The target was a bacterial NusG-like N-terminal domain-containing protein.

Target sequence: MVENQKYWFAARTRDKQEFAVRKFLDKLKSEENLDIDYYLPTRIVISQLKYRRKRSEVPVIRNLIFIRATKQVACDISNVYSAQLFYMKDLSTHSMLIVPNKQMEDFMFVMDLNPDGVSFDTEPFAVGNKVKVIKGDFCGIEGEIATESNKTYVVIRIKGVLVASVKVPKSYLKMIQ

Starting minibinder sequence: MEEEIREIAKQGNNYFQSIKVLKLVAQEIKDPELQLKLREKLTELGGNQAEFIEFVIEKVKKYEEENQ

Modelled complex:
């Protein structure tokens, strides 16, 4: 891990503390002038109350937030500034889990474009070759092709953290490995 | 479209704003080759928002000139 390089780290929060942690990071970033980014994947849920509609932001994955920083600053966020998050470890390296930039970018893109269309099923049935989307709204994302019931999906895998799937017509895909 | 791109970038100095810019360009310019170029550049720059935003504006302006 290069000392000056920023990485995406995956972190856990306590139950129902995702927004409190994000709010704490908002304050920490502005008050301490830290060079950090963070991403809490959410969606908007509309509830019909008796005479009104209520819009609520909810986390799509429990207890998960992503932090982008240098390793030292990421450690300081929890150890020095006492943010209530716990970095996930990579079981193969026994160090902090790092999310590759491409997978993180693609995940954020599909979540921003259509969060309700993203499935978090972790059982890839006929997961096949690596593909790139070359047409349509998801143009540019990469992942693994999967098929189920004549429907084609691109699977974005963040190893040890999540598996996100989006439906993409097979004709929009180009094999890349 | 430069003004819209800069407005998104002003909302914060974070990686997700660069993703929102990609979404805007994808929705307004239906050119897969441009979209792939912009995505590769975002990955290359490693989240340097300022440099990425200027690259996007440059390419969008060139696209608009070629399609006028």
């Amino acid at each position: 891990m290069v000392e000056n390089q920023k990485y995406w780290f995956a972190a856990r929060t306590r139950d129902k503390q995702e927004f409190a942690v994000r709010k704490f990071l908002d304050k920490l970033k502005s008050e301490e002038n830290l060079d950090i980014d963070y991403y809490l994947p959410t969606r908007i849920v509309i509830s019909q109350l008796k005479y009104r509609r209520k819009r609520s932001e909810v986390p799509v994955i429990r207890n998960l937030i992503f932090i982008r920083a240098t390793k030292q600053v990421a450690c300081d966020i929890s150890n020095v500034y006492s943010a209530q998050l716990f970095y996930m470890k990579d079981l193969s390296t026994h160090s902090m889990l790092i999310v590759p930039n491409k997978q993180m970018e693609d995940f954020m893109f599909v979540m921003d474009l259509n969060p309700d269309g993203v499935s978090f099923d972790t059982e890839p049935f006929a997961v096949g070759n690596k593909v790139k989307v070359i047409k349509g709204d998801f143009c540019g994302i990469e992942g693994e092709i999967a098929t189920e019931s004549n429907k084609t999906y691109v699977v974005i895998r963040i190893k040890g953290v999540l598996v996100a799937s989006v439906k993409v017509p097979k004709s929009y895909l180009k094999m890349i490995q | 479209m430069e003004e819209e791109i800069r407005e998104i970038a002003k909302q914060g100095n974070n990686y997700f704003q660069s993703i929102k810019v990609l979404k805007l360009v994808a929705q307004e310019i239906k050119d897969p080759e441009l979209q792939l170029k912009l995505r590769e550049k975002l990955t290359e720059l490693g989240g340097n928002q300022a440099e990425f935003i200027e690259f996007v504006i440059e390419k969008v302006k060139k696209y608009e000139e070629e399609n006028q």

Every structure and binding outcome here came from computation rather than experiment.

The F16Y/I19V/P32A variant's predicted affinity for the target decreased. On the binder's helix 2, F16 had packed against the target's Y39, M108 and D112, and I19 against its E105, M108 and F109. P32, in helix 3, had only grazed target I134 and C139. An added hydroxyl and a shorter side chain may have disturbed the fit around M108, but the variant could not be placed reliably. The starting design remained the incumbent.

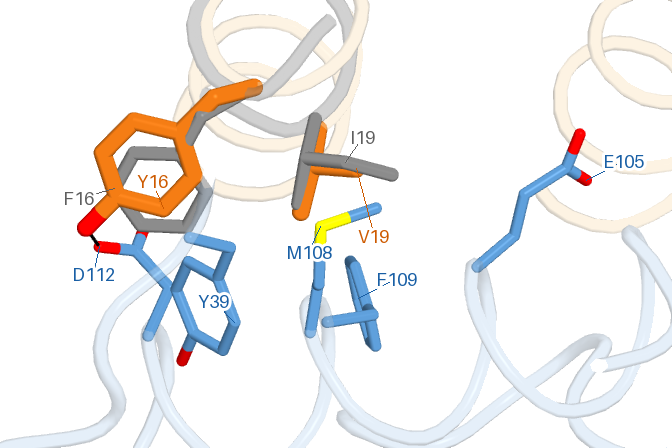
I19V and F16Y near target Y39, E105, M108, F109 and D112, with old side chains in gray, new ones in orange and target residues in blue. The close-ups each come from a single predicted structure, whose polar contacts are dashed; some don't hold up in repeat predictions, and the text doesn't count them.

The K20E/L36K variant was predicted to bind far less strongly than the incumbent. Binder K20, in helix 2, had formed a salt bridge with target D112, and L36, in helix 3, had rested on target K132 and C139. No dependable pose emerged, though each mutation plausibly brought like charges together, and both were dropped.

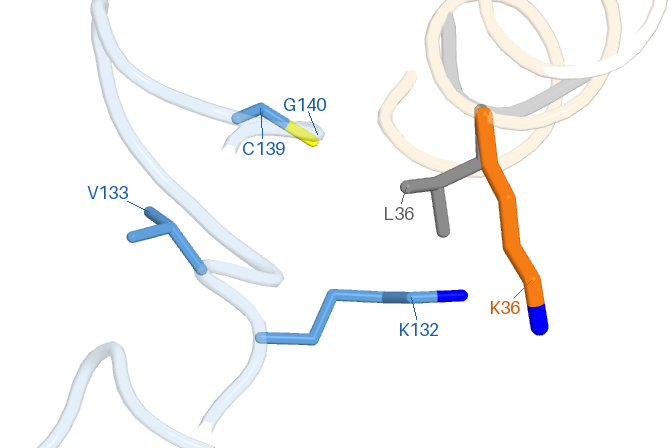
L36K near target K132 and C139, with the variant laid onto the earlier design's pose.

Y15W/L36A/R39I sharply lowered predicted affinity. Binder Y15, in helix 2, had packed among the target's W8, D37, R68, E105 and M108, hydrogen bonding to E105 and, through its backbone, to D37. In helix 3, R39 had paired with target D106 and lain against F109 and G140. Enlarging residue 15 while shrinking 36 and 39 changed much at once, and with the binding geometry uncertain, no single cause could be assigned. The incumbent stayed.

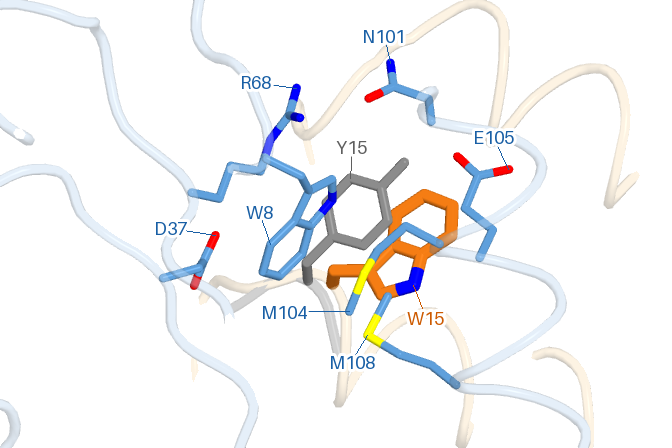
Y15W near target W8, D37, R68, E105 and M108, with the variant laid onto the earlier design's pose.

The computed effect of K23H/E40D on affinity was beneficial. In the binder's helix 2, K23 had packed on target D112 and L113 and formed a salt bridge with D112. Histidine kept that packing, hydrogen bonded to D112, and reached target F109 with both packing and a hydrogen bond to its backbone. In helix 3, E40 had hardly met target K132, whereas D40 formed a salt bridge with it. Either mutation could have outweighed the loss of binder Y15's packing on target D37. This variant became the incumbent.

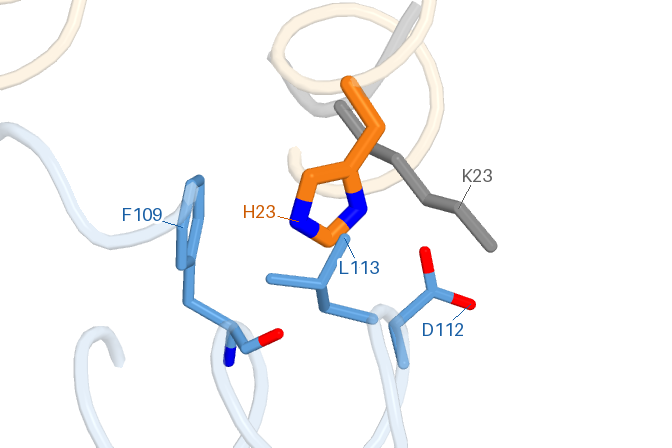
K23H beside target F109, D112 and L113.

With R39W, modelled binding appeared enhanced. The binder's arginine had enjoyed a salt bridge with target D106 but also sat near the positive K102. Tryptophan kept the packing on target F109 and G140 and the hydrogen bond to the backbone of C139, while extending to E105 and I141. Binder I19 also picked up packing on target E105, although H23 lost its packing on F109. A broad, uncharged ring that could still donate a hydrogen bond apparently suited this site better than a charge did. R39W was carried forward.

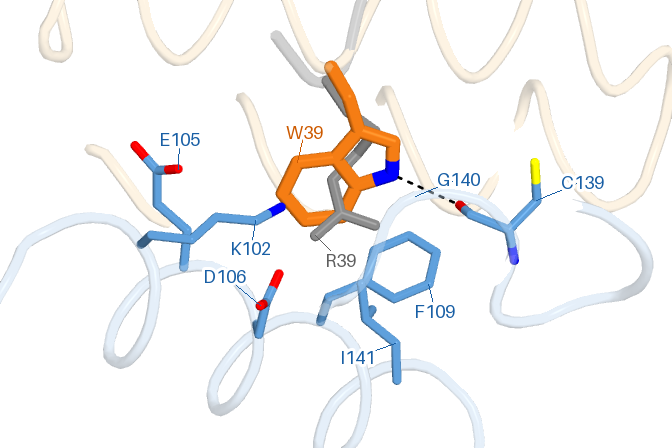
R39W among target K102, E105, D106, F109, C139, G140 and I141.

The A26L/L36N variant's expected affinity fell. Binder A26, in helix 2, had scarcely reached target F109 and D137, and leucine now packed on F109, as did H23. However, N36 exchanged packing on target C139 for a hydrogen bond to K132, and binder W39 lost its packing on E105. An exposed hydrogen bond may have been poor payment for nonpolar contact. Neither mutation was kept.

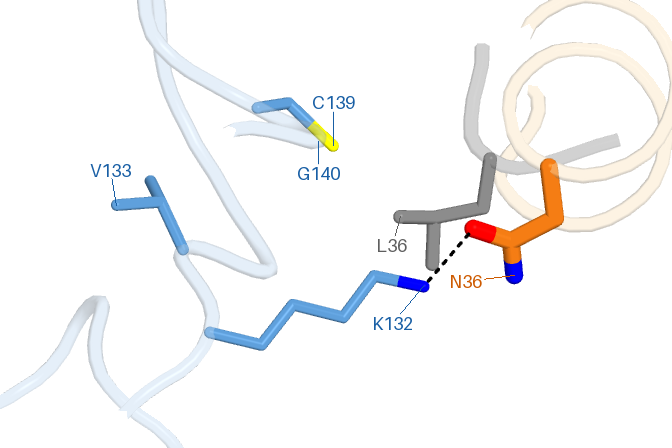
L36N near target K132 and C139.

It seemed from the predictions that N14Y/Q35M bound more strongly than the incumbent. In the binder loop before helix 2, N14 had only brushed target K29 and D37, while Y14 made a backbone hydrogen bond to D37. In helix 3, Q35 had packed on target C139, and methionine, flexible and nonpolar, reached F109 as well. Elsewhere, binder H23 gained a hydrogen bond to the backbone of target D112 and P32 met K135, but G46 lost its backbone hydrogen bond to R68. The pair, whose contributions could not be separated, joined the incumbent.

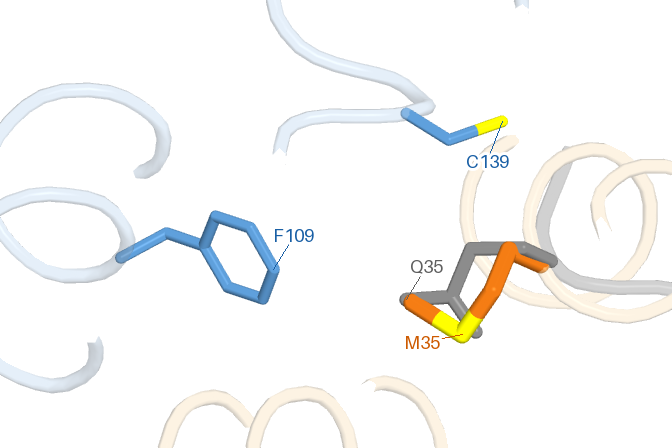
Q35M beside target F109 and C139.

F16I/A26I/K59E raised predicted affinity. Binder I16 retained phenylalanine's packing on target Y39 and M108 but no longer touched D112, so an aromatic ring was apparently dispensable there. I26 packed on target D137, which alanine had barely reached, and binder G46 recovered its bond to target R68. Position 59, in helix 4, had no stable target contact before or after, so the contacts did not reveal its role. All three mutations were carried forward.

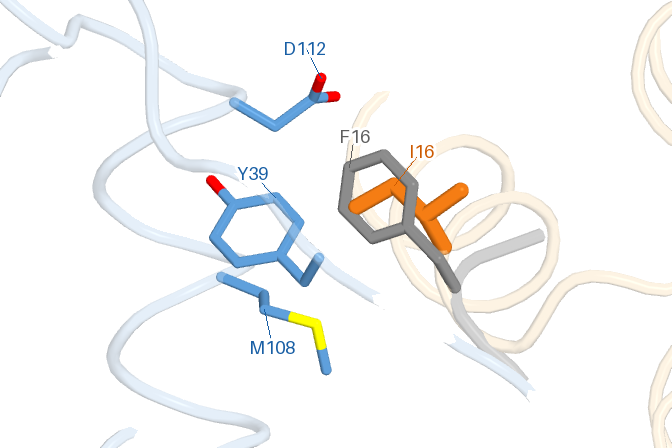
F16I near target Y39, M108 and D112.

The modelled effect of Y14K/H23L/L36T was strongly detrimental. In the incumbent, binder Y14 had come to pack on target K29 and Y38 and hydrogen bond to Y38. Lysine instead made a salt bridge to target D35 and a backbone bond to D37, but approached the positive K6. L23 added packing on target F109 yet could not hydrogen bond to D112, and T36 largely lost contact with C139. Binder Y15 also lost its backbone bond to target D37, and M35 its packing on F109, although N13 gained a bond to the backbone of Y38. The losses probably added up, and the variant was discarded.

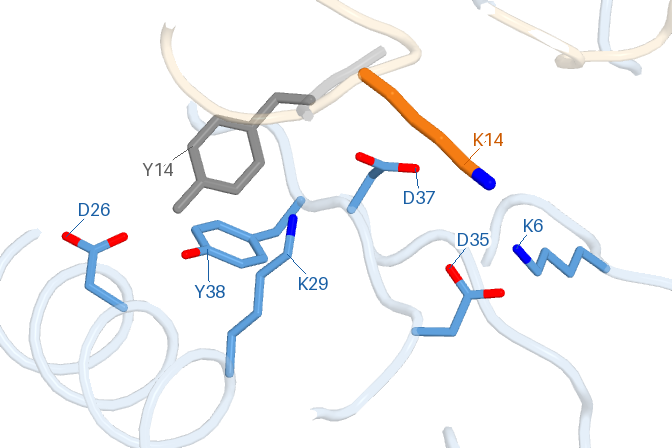
Y14K near target K6, K29, D35, D37 and Y38.

With H23N/W39L, predicted binding was greatly diminished. Binder N23 preserved histidine's contacts with target D112 and L113 and added F109. L39, by contrast, touched only target G140, giving up E105, F109 and the hydrogen bond to the backbone of C139. Binder I19 also lost its packing on E105, while L36 gained packing on target K132 and T43 a bond to E105. Losing the tryptophan ring was the likelier cause, though it was not tested alone. The incumbent was unchanged.

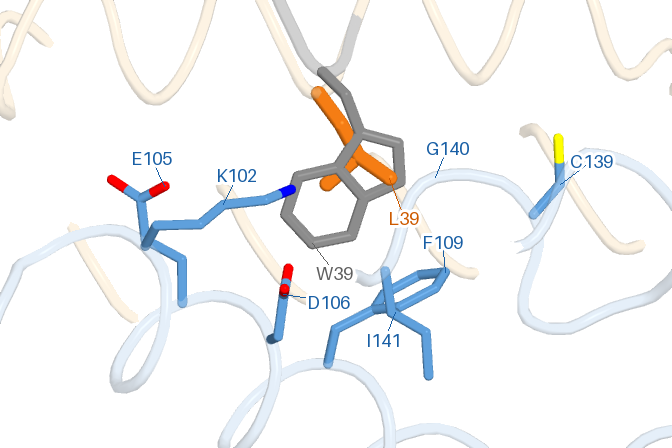
W39L near target E105, F109, C139 and G140.

The Y15F variant's computed affinity decreased. The binder's ring still packed on target W8, R68, E105 and M108, but the hydrogen bond to E105 disappeared, along with the packing and backbone bond at D37. Since only a hydroxyl had been removed, that group probably helped seat the residue in this partly charged site. Y15 was retained.

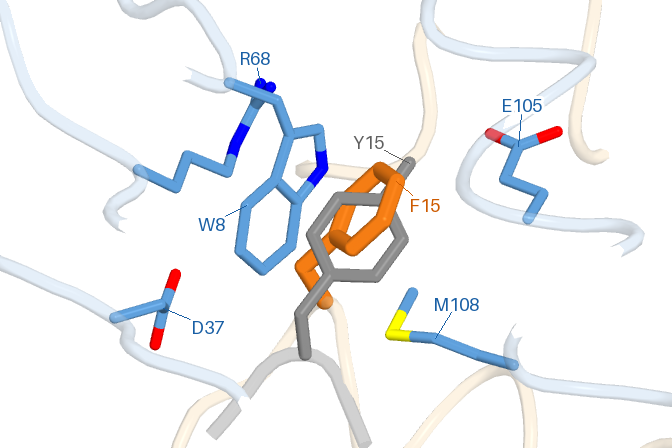
Y15F among target W8, D37, R68, E105 and M108.

The N13R/T43H variant was expected to bind about as strongly as the incumbent. Binder N13, in the loop, and T43, in helix 3, had both made only marginal contact. R13 formed a backbone hydrogen bond to target K29, and H43 packed on target K102 and hydrogen bonded to E105, but binder L42 lost its packing on E105. Gains and losses may have cancelled, and the incumbent stood.

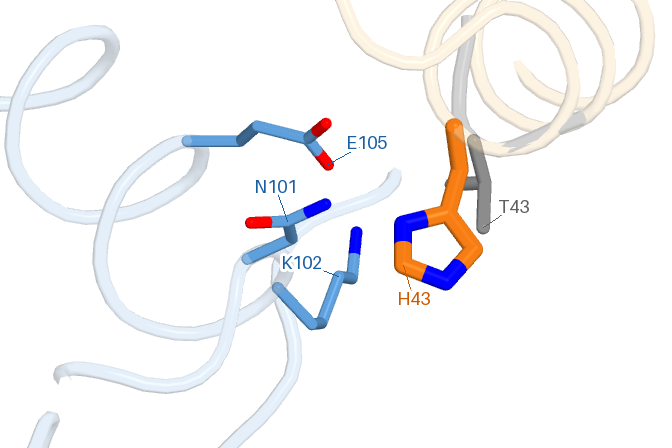
T43H near target N101, K102 and E105.

K20I lowered modelled affinity. The binder's salt bridge to target D112 vanished, and isoleucine, shorter and uncharged, hardly reached that residue. This single mutation suggested that the charge pair was useful, in keeping with the earlier variant containing K20E. The lysine stayed.

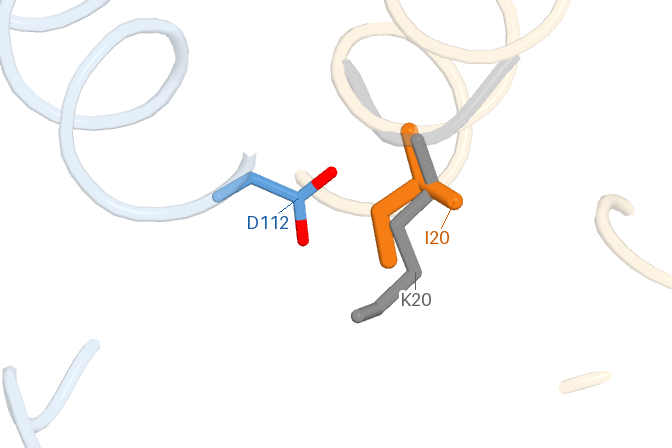
K20I near target D112.

The predicted effect of L42E was detrimental. Binder L42, in helix 3, had packed against target E105, and glutamate put a second negative charge beside it. Binder Y14 also lost its packing on target K29, and G46 its backbone bond to R68, so repulsion may have shifted the wider interface. The mutation was rejected.

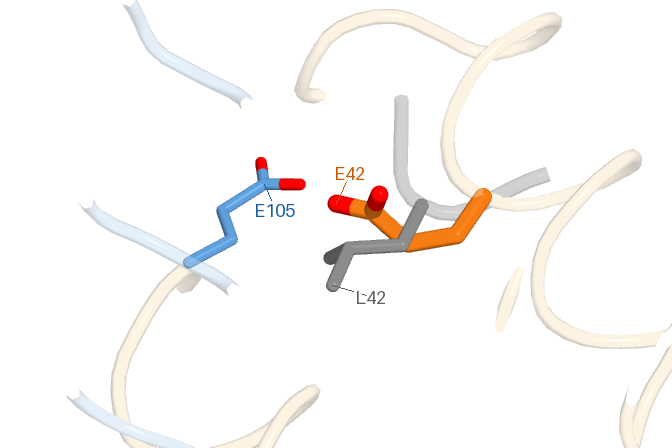
L42E beside target E105.

With Q27I/P32K, computed binding appeared much diminished. Binder position 27, in helix 2, made no lasting target contact as either residue. P32 had skimmed target I134, K135 and C139, whereas lysine packed on I134. Binder I26 gained packing on target F109 and T43 a bond to E105, but M35 lost both F109 and C139. Replacing proline early in helix 3 may have displaced the methionine, although the contacts did not fully explain so large a drop. The incumbent held.

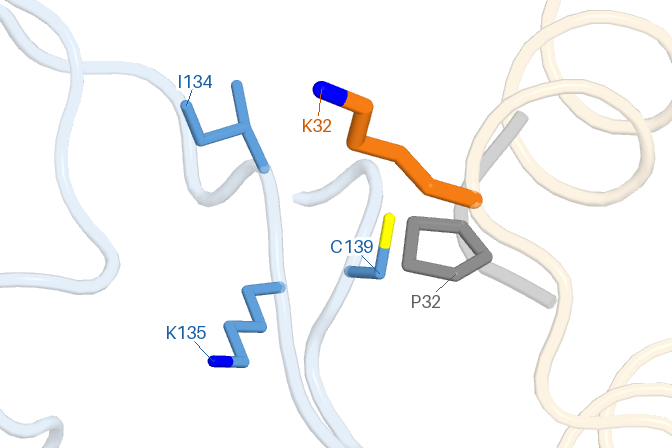
P32K near target I134, K135 and C139.

The best design therefore carried N14Y/F16I/K23H/A26I/Q35M/R39W/E40D/K59E. It had a confidently modelled interface and was predicted to bind far better than the start.

Final sequence: MEEEIREIAKQGNYYIQSIKVLHLVIQEIKDPELMLKLWDKLTELGGNQAEFIEFVIEEVKKYEEENQ

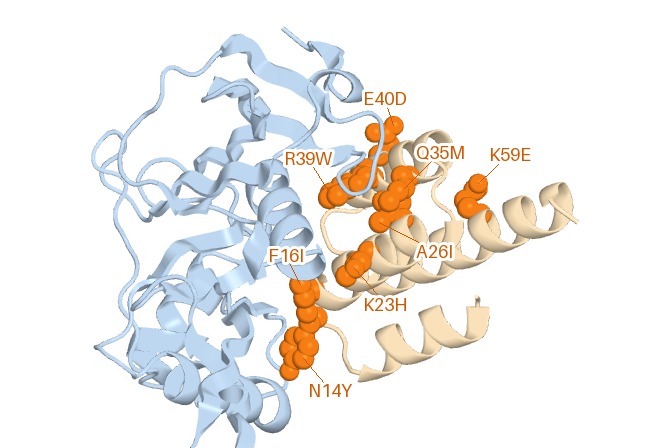
The final complex, with the target in pale blue, the binder in pale orange and side chains that differ from the start as orange spheres.

For this target, the predictions favored nonpolar packing around its M108, F109 and C139, supported by well-placed polar groups. The clearest preferences in the binder were tryptophan at 39 for broad packing and a bond to the backbone of target C139, tyrosine at 15 for a hydrogen bond to target E105, lysine at 20 opposite target D112, and leucine rather than an acid at 42.

Evidence from combined mutations was less direct. It favored a binder with tyrosine at 14 against target K29 and Y38, isoleucines at 16, 19 and 26, a histidine at 23 bonding to target D112, and methionine and leucine at 35 and 36 over target C139. Binder L22 packed on target F109 and G46 bonded to R68, but neither was varied. The predictions argued against placing negative charge beside target E105 or D112 or removing the hydroxyl of binder Y15 and, more tentatively, against small or polar residues at 36, aliphatic ones at 39, and replacing P32.